# A nanobody against the energy transducer TonB

The nanobody covered a surface of Alteromonadaceae TonB where strands and loops presented aliphatic and aromatic side chains, bordered by charged residues and helices.

Target sequence: MKLQQLLLIMSAMMTLTSCTSHNTQVLNSSEPLDLTHSKIAAQEYWVAAKLVSPKYPVANARHKIAGCSRFKLSINSNGETVDTELIESYPNNKFVAPSQGALKQWLWTPTDQNEARKAITRLVQLDFYMTDAKNYAQAKRHCAVGTQY

Starting nanobody: QVQLVESGGGLVQAGGSLRLSCAVSGRTVSDLSMGWFRQAPGKEREFVAGILWSDDKTYVADSAKGRFTISRDNAKNSVYLQMDSLKPEDTALYYCAASKFDVDFILNRDEFYNYWGQGTQVTVSS

Backbone model:
């Protein structure tokens, strides 16, 4: 009876230890790394493999409207662009739909520093400039931060 | 093995002209979008002009509008930057760059250029 009770106690302790360790490791490994503050940091993990141009909307071109849209996008472990969250756009939402349509088709290759294929988030801005746009100067001023992304 | 070699830089008086050349080897220039960038001492590298491979559509930065022209010569596998009405503010190290992407909205983004030359110095005196 004493030896059987000792074996049962040791088995129960091993079971509890395994459950606790397993849960903690899974939760910490699933989140993408937030690199929205630096395109240089993002480039150390993923570089462009396939880019697709957004379409200049016909109505915006006809009305001679220039602008931009800025997004937070996620790159998953397969190098696919997922989740294109709008951060800012000008004017209004006139370039949002074409930008998201293009960005969702972008593919990325991991760098040598990212052999683990760590998922990230980063910012990207797409600019739509036509030189004869009626709002060209305003668009350039509002969209000036685009070179950072 | 793609290599870009710039030439044609030098010292020129304000109001003068220069033609920069970029010789491409290891790949045909007709399969590359090409750009010119410049960097003055203490400043960030900036886009000057670019040309898409698919339709020869060109783009010129606002600081160079009406003064600079980019062109491509497929027979010589080369790209040129014609620089007219030069100003002291144009003084910089000028880089030729090539991109495997044919997408006009990224021509001003140095991140999307895969190949770079060593640069050629342009100095504009008053």
């Amino acid at each position: 009876m004493k030896l059987q009770q000792l074996l049962l106690i040791m088995s129960a302790m091993m079971t509890l230890t395994s459950c606790t360790s397993h849960n903690t490791q899974v939760l910490n490994s699933s989140e993408p790394l937030d690199l929205t503050h630096s395109k240089i940091a993002a480039q150390e993990y993923w570089v462009a493999a396939k880019l697709v141009s957004p379409k200049y909307p016909v109505a915006n071109a006809r009305h001679k409207i220039a602008g931009c849209s800025r997004f937070k996008l996620s790159i998953n472990s397969n190098g696919e662009t997922v989740d294109t969250e709008l951060i800012e756009s000008y004017p209004n939402n006139k370039f949002v739909a074409p930008s998201q349509g293009a960005l969702k088709q972008w593919l990325w290759t991991p760098t040598d520093q990212n052999e683990a294929r760590k998922a990230i988030t980063r910012l990207v801005q797409l600019d739509f400039y036509m030189t004869d746009a009626k709002n060209y100067a305003q668009a350039k001023r509002h969209c000036a931060v685009g070179t950072q992304y | 093995q793609v290599q870009l070699v710039e030439s044609g830089g030098g010292l020129v008086q304000a109001g003068g002209s220069l033609r920069l050349s970029c010789a491409v080897s290891g790949r045909t220039v007709s399969d590359l979008s090409m750009g010119w960038f410049r960097q003055a001492p203490g400043k960030e590298r900036e886009f000057v002009a670019g040309i898409l491979w698919s339709d020869d559509k060109t783009y010129v930065a606002d600081s160079a509008k009406g003064r600079f022209t980019i062109s491509r010569d497929n027979a010589k596998n080369s790209v040129y930057l014609q620089m007219d009405s030069l100003k002291p503010e144009d003084t910089a190290l000028y880089y030729c760059a090539a991109s495997k992407f044919d997408v006009d909205f990224i021509l001003n983004r140095d991140e999307f250029y895969n190949y770079w030359g060593q640069g050629t110095q342009v100095t504009v005196s008053s």

Numbering is sequential along each chain and follows no antibody scheme. All structures and binding effects were computed, and experiments would be needed to confirm them. Each mutant was made from the running best and compared with it.

## 1. Ile106Phe and Asp110Glu

In the binder's CDR3 loop, Ile106 rested on target Leu51, while Asp110 grazed target Lys39. The pair of mutations was predicted to be very harmful. No reliable binding arrangement emerged; a rigid ring at 106 may have crowded the interface.

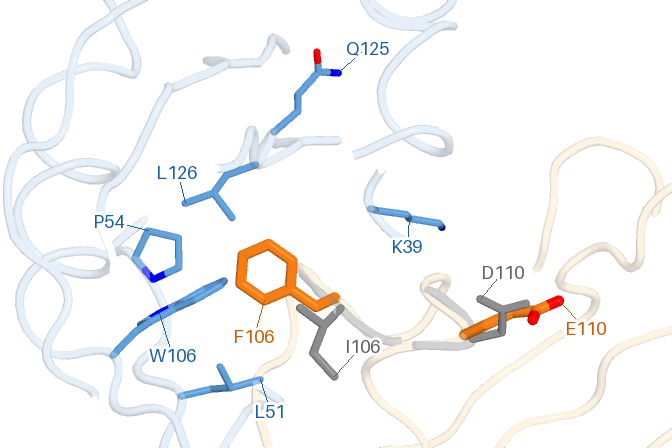
Ile106Phe and Asp110Glu laid onto the earlier pose near target Lys39 and Leu51, with old side chains gray, new ones orange and target residues blue. In every panel, a dashed line is a polar contact in that particular model; the discussion ignores those that don't recur across predictions.

## 2. Phe101Thr and Glu111Phe

Phe101 lay along target residues Ala48 to Leu51, and Glu111 touched target Gln43 and formed a salt bridge with Arg122. These CDR3 mutations were predicted to be harmful. The binder shifted, and threonine retained only target Leu51. Phe111 reached target Trp106, Trp108 and Val124, apparently too little to repay the lost packing and charge pairing.

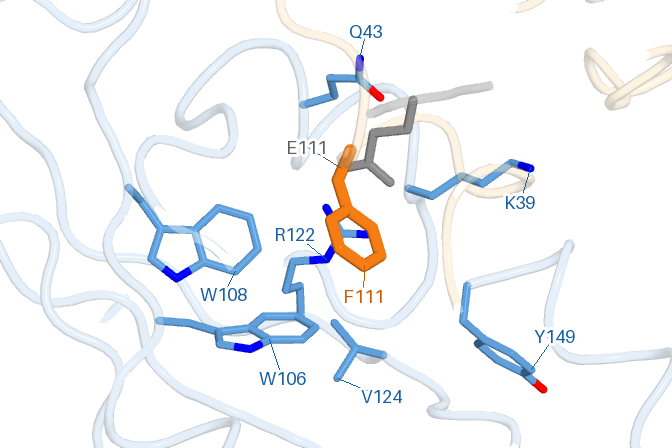
Glu111Phe among target Gln43, Trp106, Trp108 and Arg122.

## 3. Phe101Lys and Ile106Trp

Both original side chains leaned on target Leu51. Replacing them was predicted to be severely harmful, and the binder could not be placed reliably. A charge against this largely nonpolar patch, or tryptophan's bulk, could have been responsible.

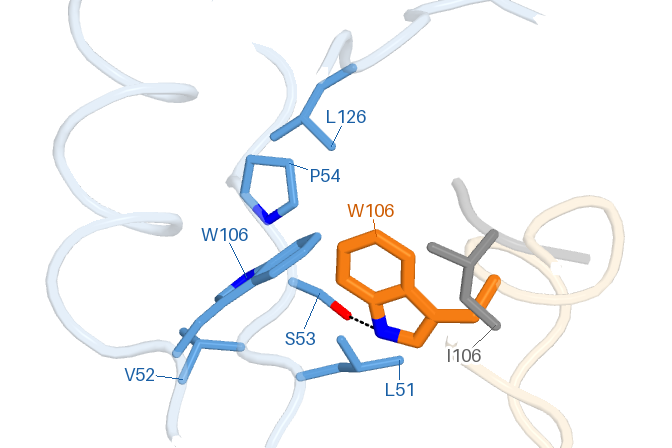
Ile106Trp near target Leu51, Pro54 and Trp106.

## 4. Leu52Ile and Arg109His

Leu52 in CDR2 had no lasting target contact. Arg109 in CDR3 formed a salt bridge with target Asp127 and hydrogen bonds to the target backbone at Gln125 and Tyr149. The mutations were predicted to be helpful, and this mutant became the running best.

His109 kept the Gln125 bond and settled against target Thr147, while Ile52 stayed out of steady contact. Binder Phe105 gained a backbone-to-backbone hydrogen bond with target Asp127, although binder Val103 lost its packing. The shorter histidine may have let the loop meet the target strand more closely, but neither mutation was tested alone.

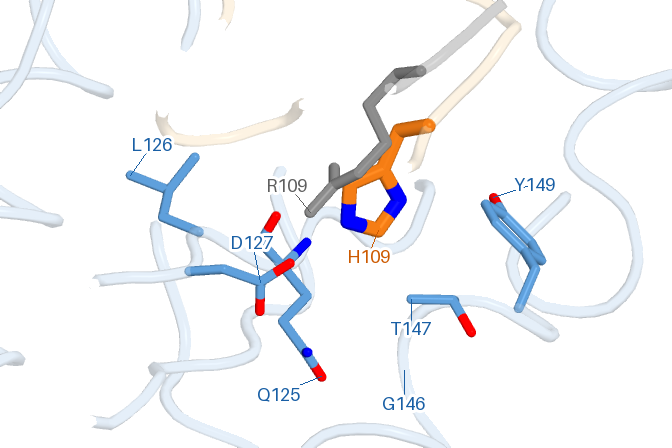
Arg109His beside target Gln125, Asp127 and Thr147.

## 5. Phe105Leu and Phe112Leu

Within CDR3, Phe105 covered target Ser53, Pro54, Trp106 and Leu126, and Phe112 covered target Ala48, Leu51, Trp106 and Trp108. The double mutation was predicted to be very harmful, leaving no dependable complex. Leucine preserved the hydrophobicity but probably lacked the reach and flat face of one or both rings.

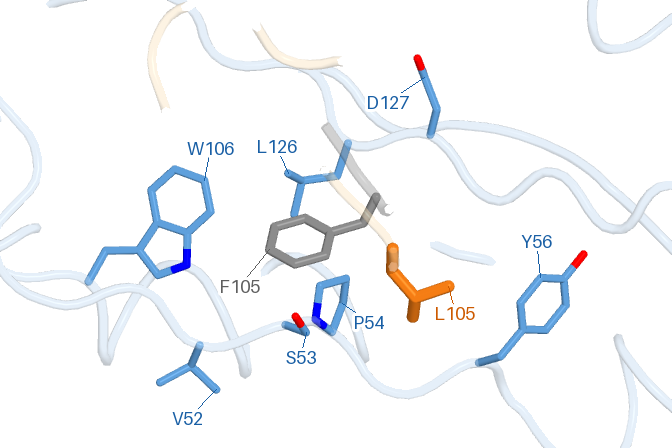
Phe105Leu near target Pro54, Trp106 and Leu126.

## 6. Phe101Leu and Phe112Thr

The two phenylalanines shared target Ala48 and Leu51. Exchanging them was predicted to be highly harmful. The binder's position became uncertain, plausibly because smaller side chains left this patch poorly covered.

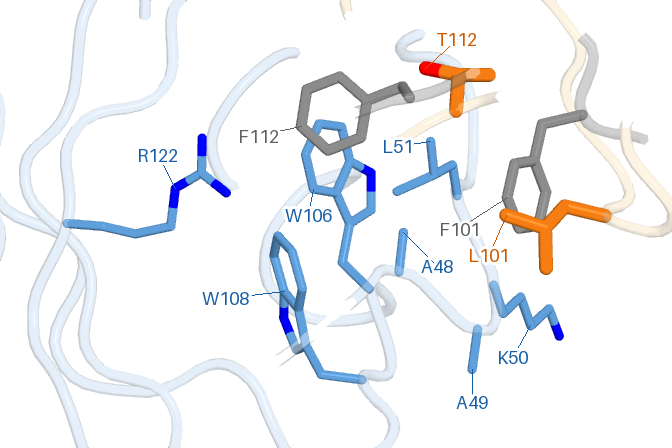
Phe101Leu and Phe112Thr around target Ala48, Leu51 and Trp106.

## 7. Phe101Met and Glu111Ser

Phe101 spanned target Ala48 to Leu51, and Glu111 now paired with both target Lys39 and Arg122. This combination was predicted to be very harmful, with no trustworthy fit. Flexible methionine may have replaced the ring poorly, and serine could not supply the salt bridges.

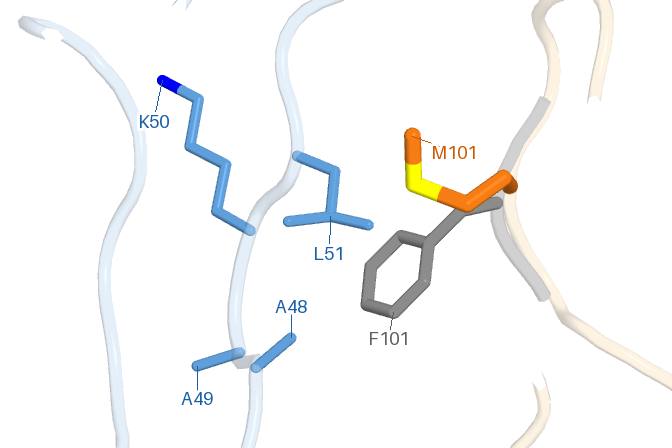
Phe101Met laid onto the earlier pose beside target Ala48 to Leu51.

## 8. Phe101Tyr and His109Arg

Phe101 occupied the same stretch, while His109 touched target Gln125 and Thr147. Together the mutations were predicted to be severely harmful, and no convincing complex formed. Arginine had allowed a defined interface in the starting design, so suspicion fell on tyrosine's hydroxyl, which is costly to bury without a partner.

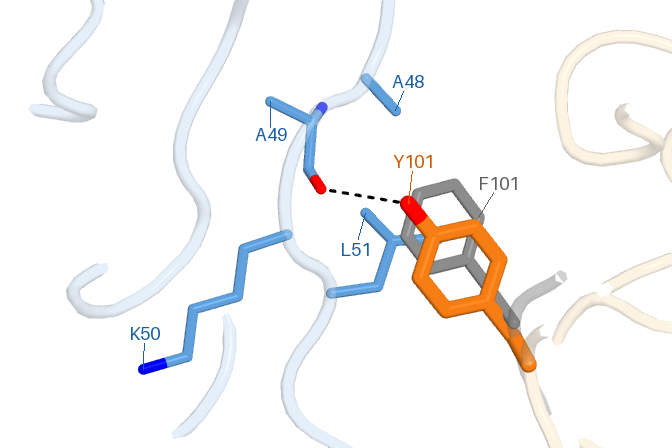
Phe101Tyr alongside target Ala48 to Leu51.

## 9. Asp102Thr and Phe105Tyr

Asp102 in CDR3 brushed target Ser53, and Phe105 nestled among target Ser53, Pro54, Trp106 and Leu126. The change was predicted to be very harmful. Thr102 made no lasting contact. Tyr105 kept its backbone bond but packed only against target Pro54 and Phe128, and binder Glu111 lost its salt bridge to target Lys39. The hydroxyl may have displaced the ring from a nonpolar seat.

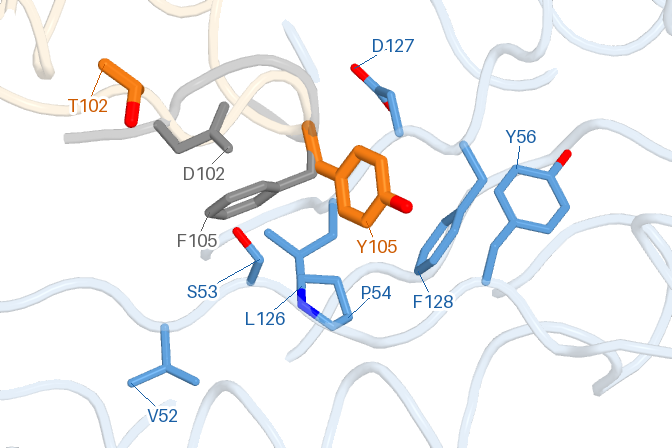
Asp102Thr and Phe105Tyr near target Ser53, Pro54 and Phe128.

## 10. Phe101Ala and Phe112Thr

Both rings met target Leu51, and Phe112 also reached target Trp106 and Trp108. Their removal was predicted to be highly harmful. No reliable placement remained, probably because so much nonpolar surface had gone.

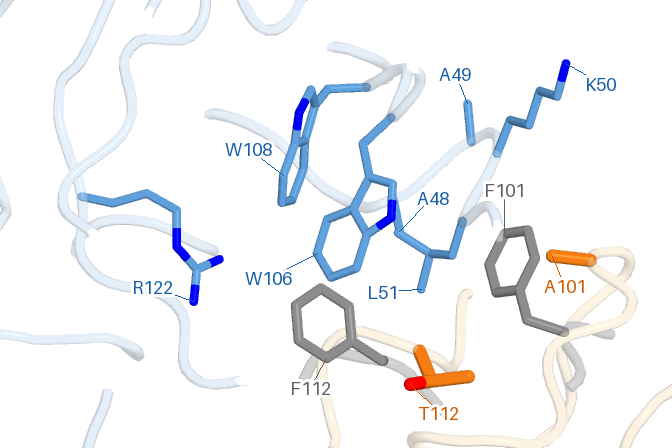
Phe101Ala and Phe112Thr near target Ala48, Leu51 and Trp106.

## 11. Asp102Asn and Phe112Met

Asp102 scarcely reached target Ser53, whereas Phe112 sat against target Ala48, Leu51 and both tryptophans. These mutations were predicted to be very harmful, leaving the complex unresolved. Loss of the ring seemed the likelier cause, though the lost charge could have mattered.

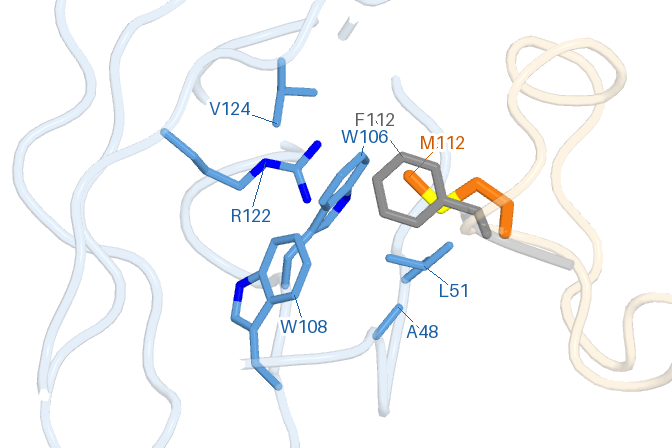
Phe112Met among target Ala48, Leu51, Trp106 and Trp108.

## 12. Asp104Trp and Asn108Ser

In CDR3, Asp104 lightly touched target Asp127, and Asn108 rested on target Thr147. The pair was predicted to be helpful, and both mutations were carried forward.

Trp104 spread over target Pro54, Tyr56 and Phe128, while Ser108 only skimmed target Asp127 and Thr147. The gain plausibly came from extending the aromatic interface and removing a carboxylate near another, although serine's share was not isolated.

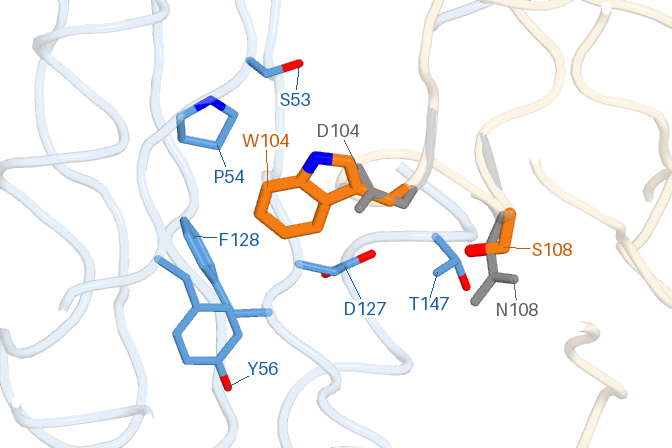
Asp104Trp and Asn108Ser with target Pro54, Tyr56, Phe128 and Thr147.

## 13. Tyr59Leu and Ser99Met

Tyr59 in CDR2 grazed target Thr131, and Ser99 in CDR3 had no lasting target contact. Predicted to be helpful, these mutations joined the running best.

Leu59 and binder Trp104 both met target Tyr129, and binder Val103 regained target Leu51 and Ser53, though some other CDR3 packing was lost. Leucine may have fitted better beside Tyr129. Met99 made no steady contact, so any effect it had was presumably indirect.

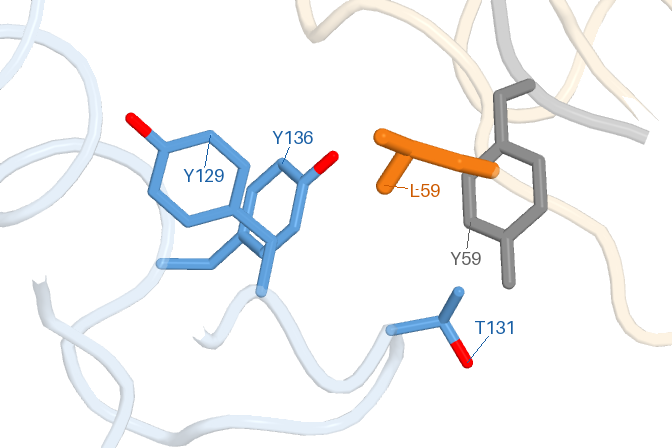
Tyr59Leu near target Tyr129, Thr131 and Tyr136.

## 14. Ile106Met and Phe112Leu

Ile106 and Phe112 both pressed on target Trp106, and Phe112 also met target Ala48 and Leu51. The substitutions were predicted to be severely harmful. No dependable fit was found, suggesting that shape mattered here beyond hydrophobicity.

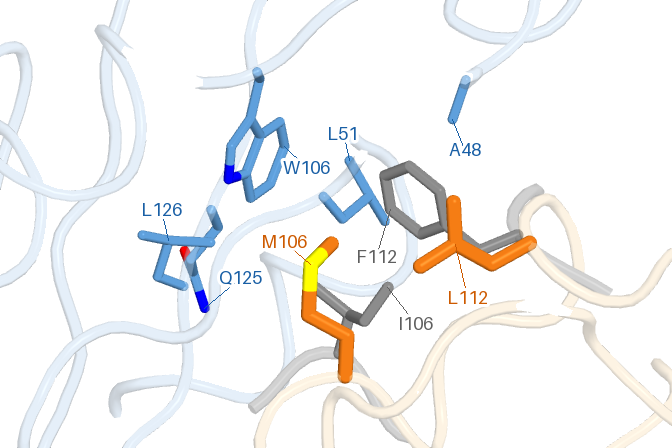
Ile106Met and Phe112Leu around target Leu51 and Trp106.

## 15. Trp104Thr and His109Arg

Trp104 lay against target Tyr56 and Tyr129, while His109 hydrogen-bonded to target Gln125 and Asp127 and touched Thr147. Mutating both was predicted to be harmful. Thr104 had no lasting contact. Arg109 formed a salt bridge with target Asp127 and bonded to the target backbone at Cys143 and Thr147, which apparently did not offset the lost aromatic packing and histidine contacts.

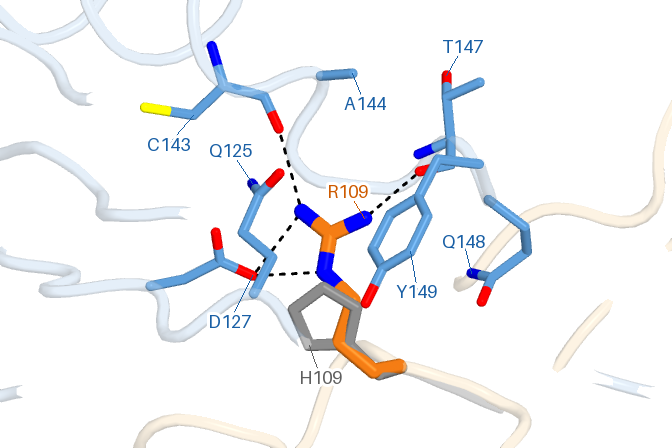
His109Arg among target Asp127, Cys143, Thr147 and Tyr149.

## 16. Phe101Glu and His109Ser

Phe101 covered target Ala48, Ala49 and Leu51, and His109 engaged target Gln125, Asp127 and Thr147. The pair was predicted to be very harmful. The binder shifted, Glu101 lost steady contact, and Ser109 merely brushed target Lys39. Glutamate probably suited the nonpolar patch poorly, and serine seemed too short to keep histidine's bonds.

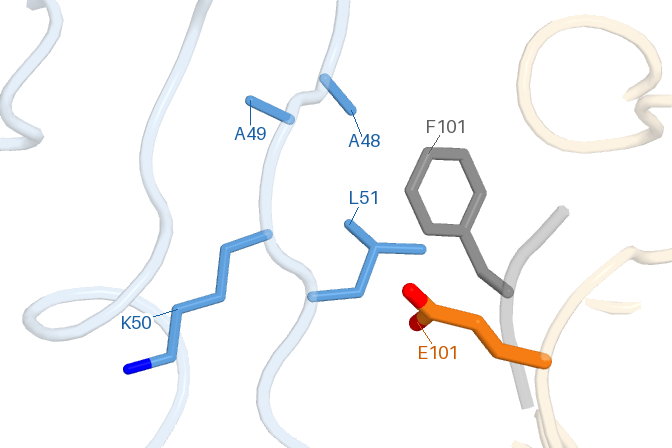
Phe101Glu beside target Ala48 to Leu51.

## What this TonB surface favored

Mutant 13 was the overall best and was predicted to be far better than the start. It carried Leu52Ile, Tyr59Leu, Ser99Met, Asp104Trp, Asn108Ser and Arg109His, and its interface was modelled with confidence.

Final nanobody: QVQLVESGGGLVQAGGSLRLSCAVSGRTVSDLSMGWFRQAPGKEREFVAGIIWSDDKTLVADSAKGRFTISRDNAKNSVYLQMDSLKPEDTALYYCAAMKFDVWFILSHDEFYNYWGQGTQVTVSS

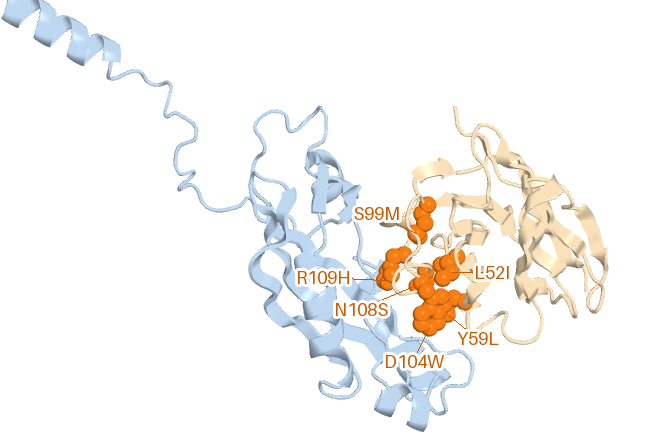
The final complex, with the target pale blue, the binder pale orange and side chains that differ from the start as orange spheres.

The predictions favored an interface carried by hydrophobic CDR3 side chains. Phe101 and Phe112 covered target Ala48 and Leu51, and Phe105 lay against target Pro54, Tyr56 and Phe128 while bonding to the Asp127 backbone. Branched Val103 and Ile106 filled in against target Leu51 and Trp106, respectively. A large aromatic at 104 and leucine at CDR2 position 59 extended the cover to target Tyr129.

At the polar rim, the predictions favored acidic Asp110 and Glu111 facing target Lys39, with Glu111 also reaching Arg122, and compact Ser108 and His109 hydrogen-bonding to target Asp127. They disfavored every mutant that replaced binder Phe101, Phe105, Ile106 or Phe112, even conservatively, or that gave up Glu111 or His109. Because mutations always came in pairs, these preferences for single positions remained inferences.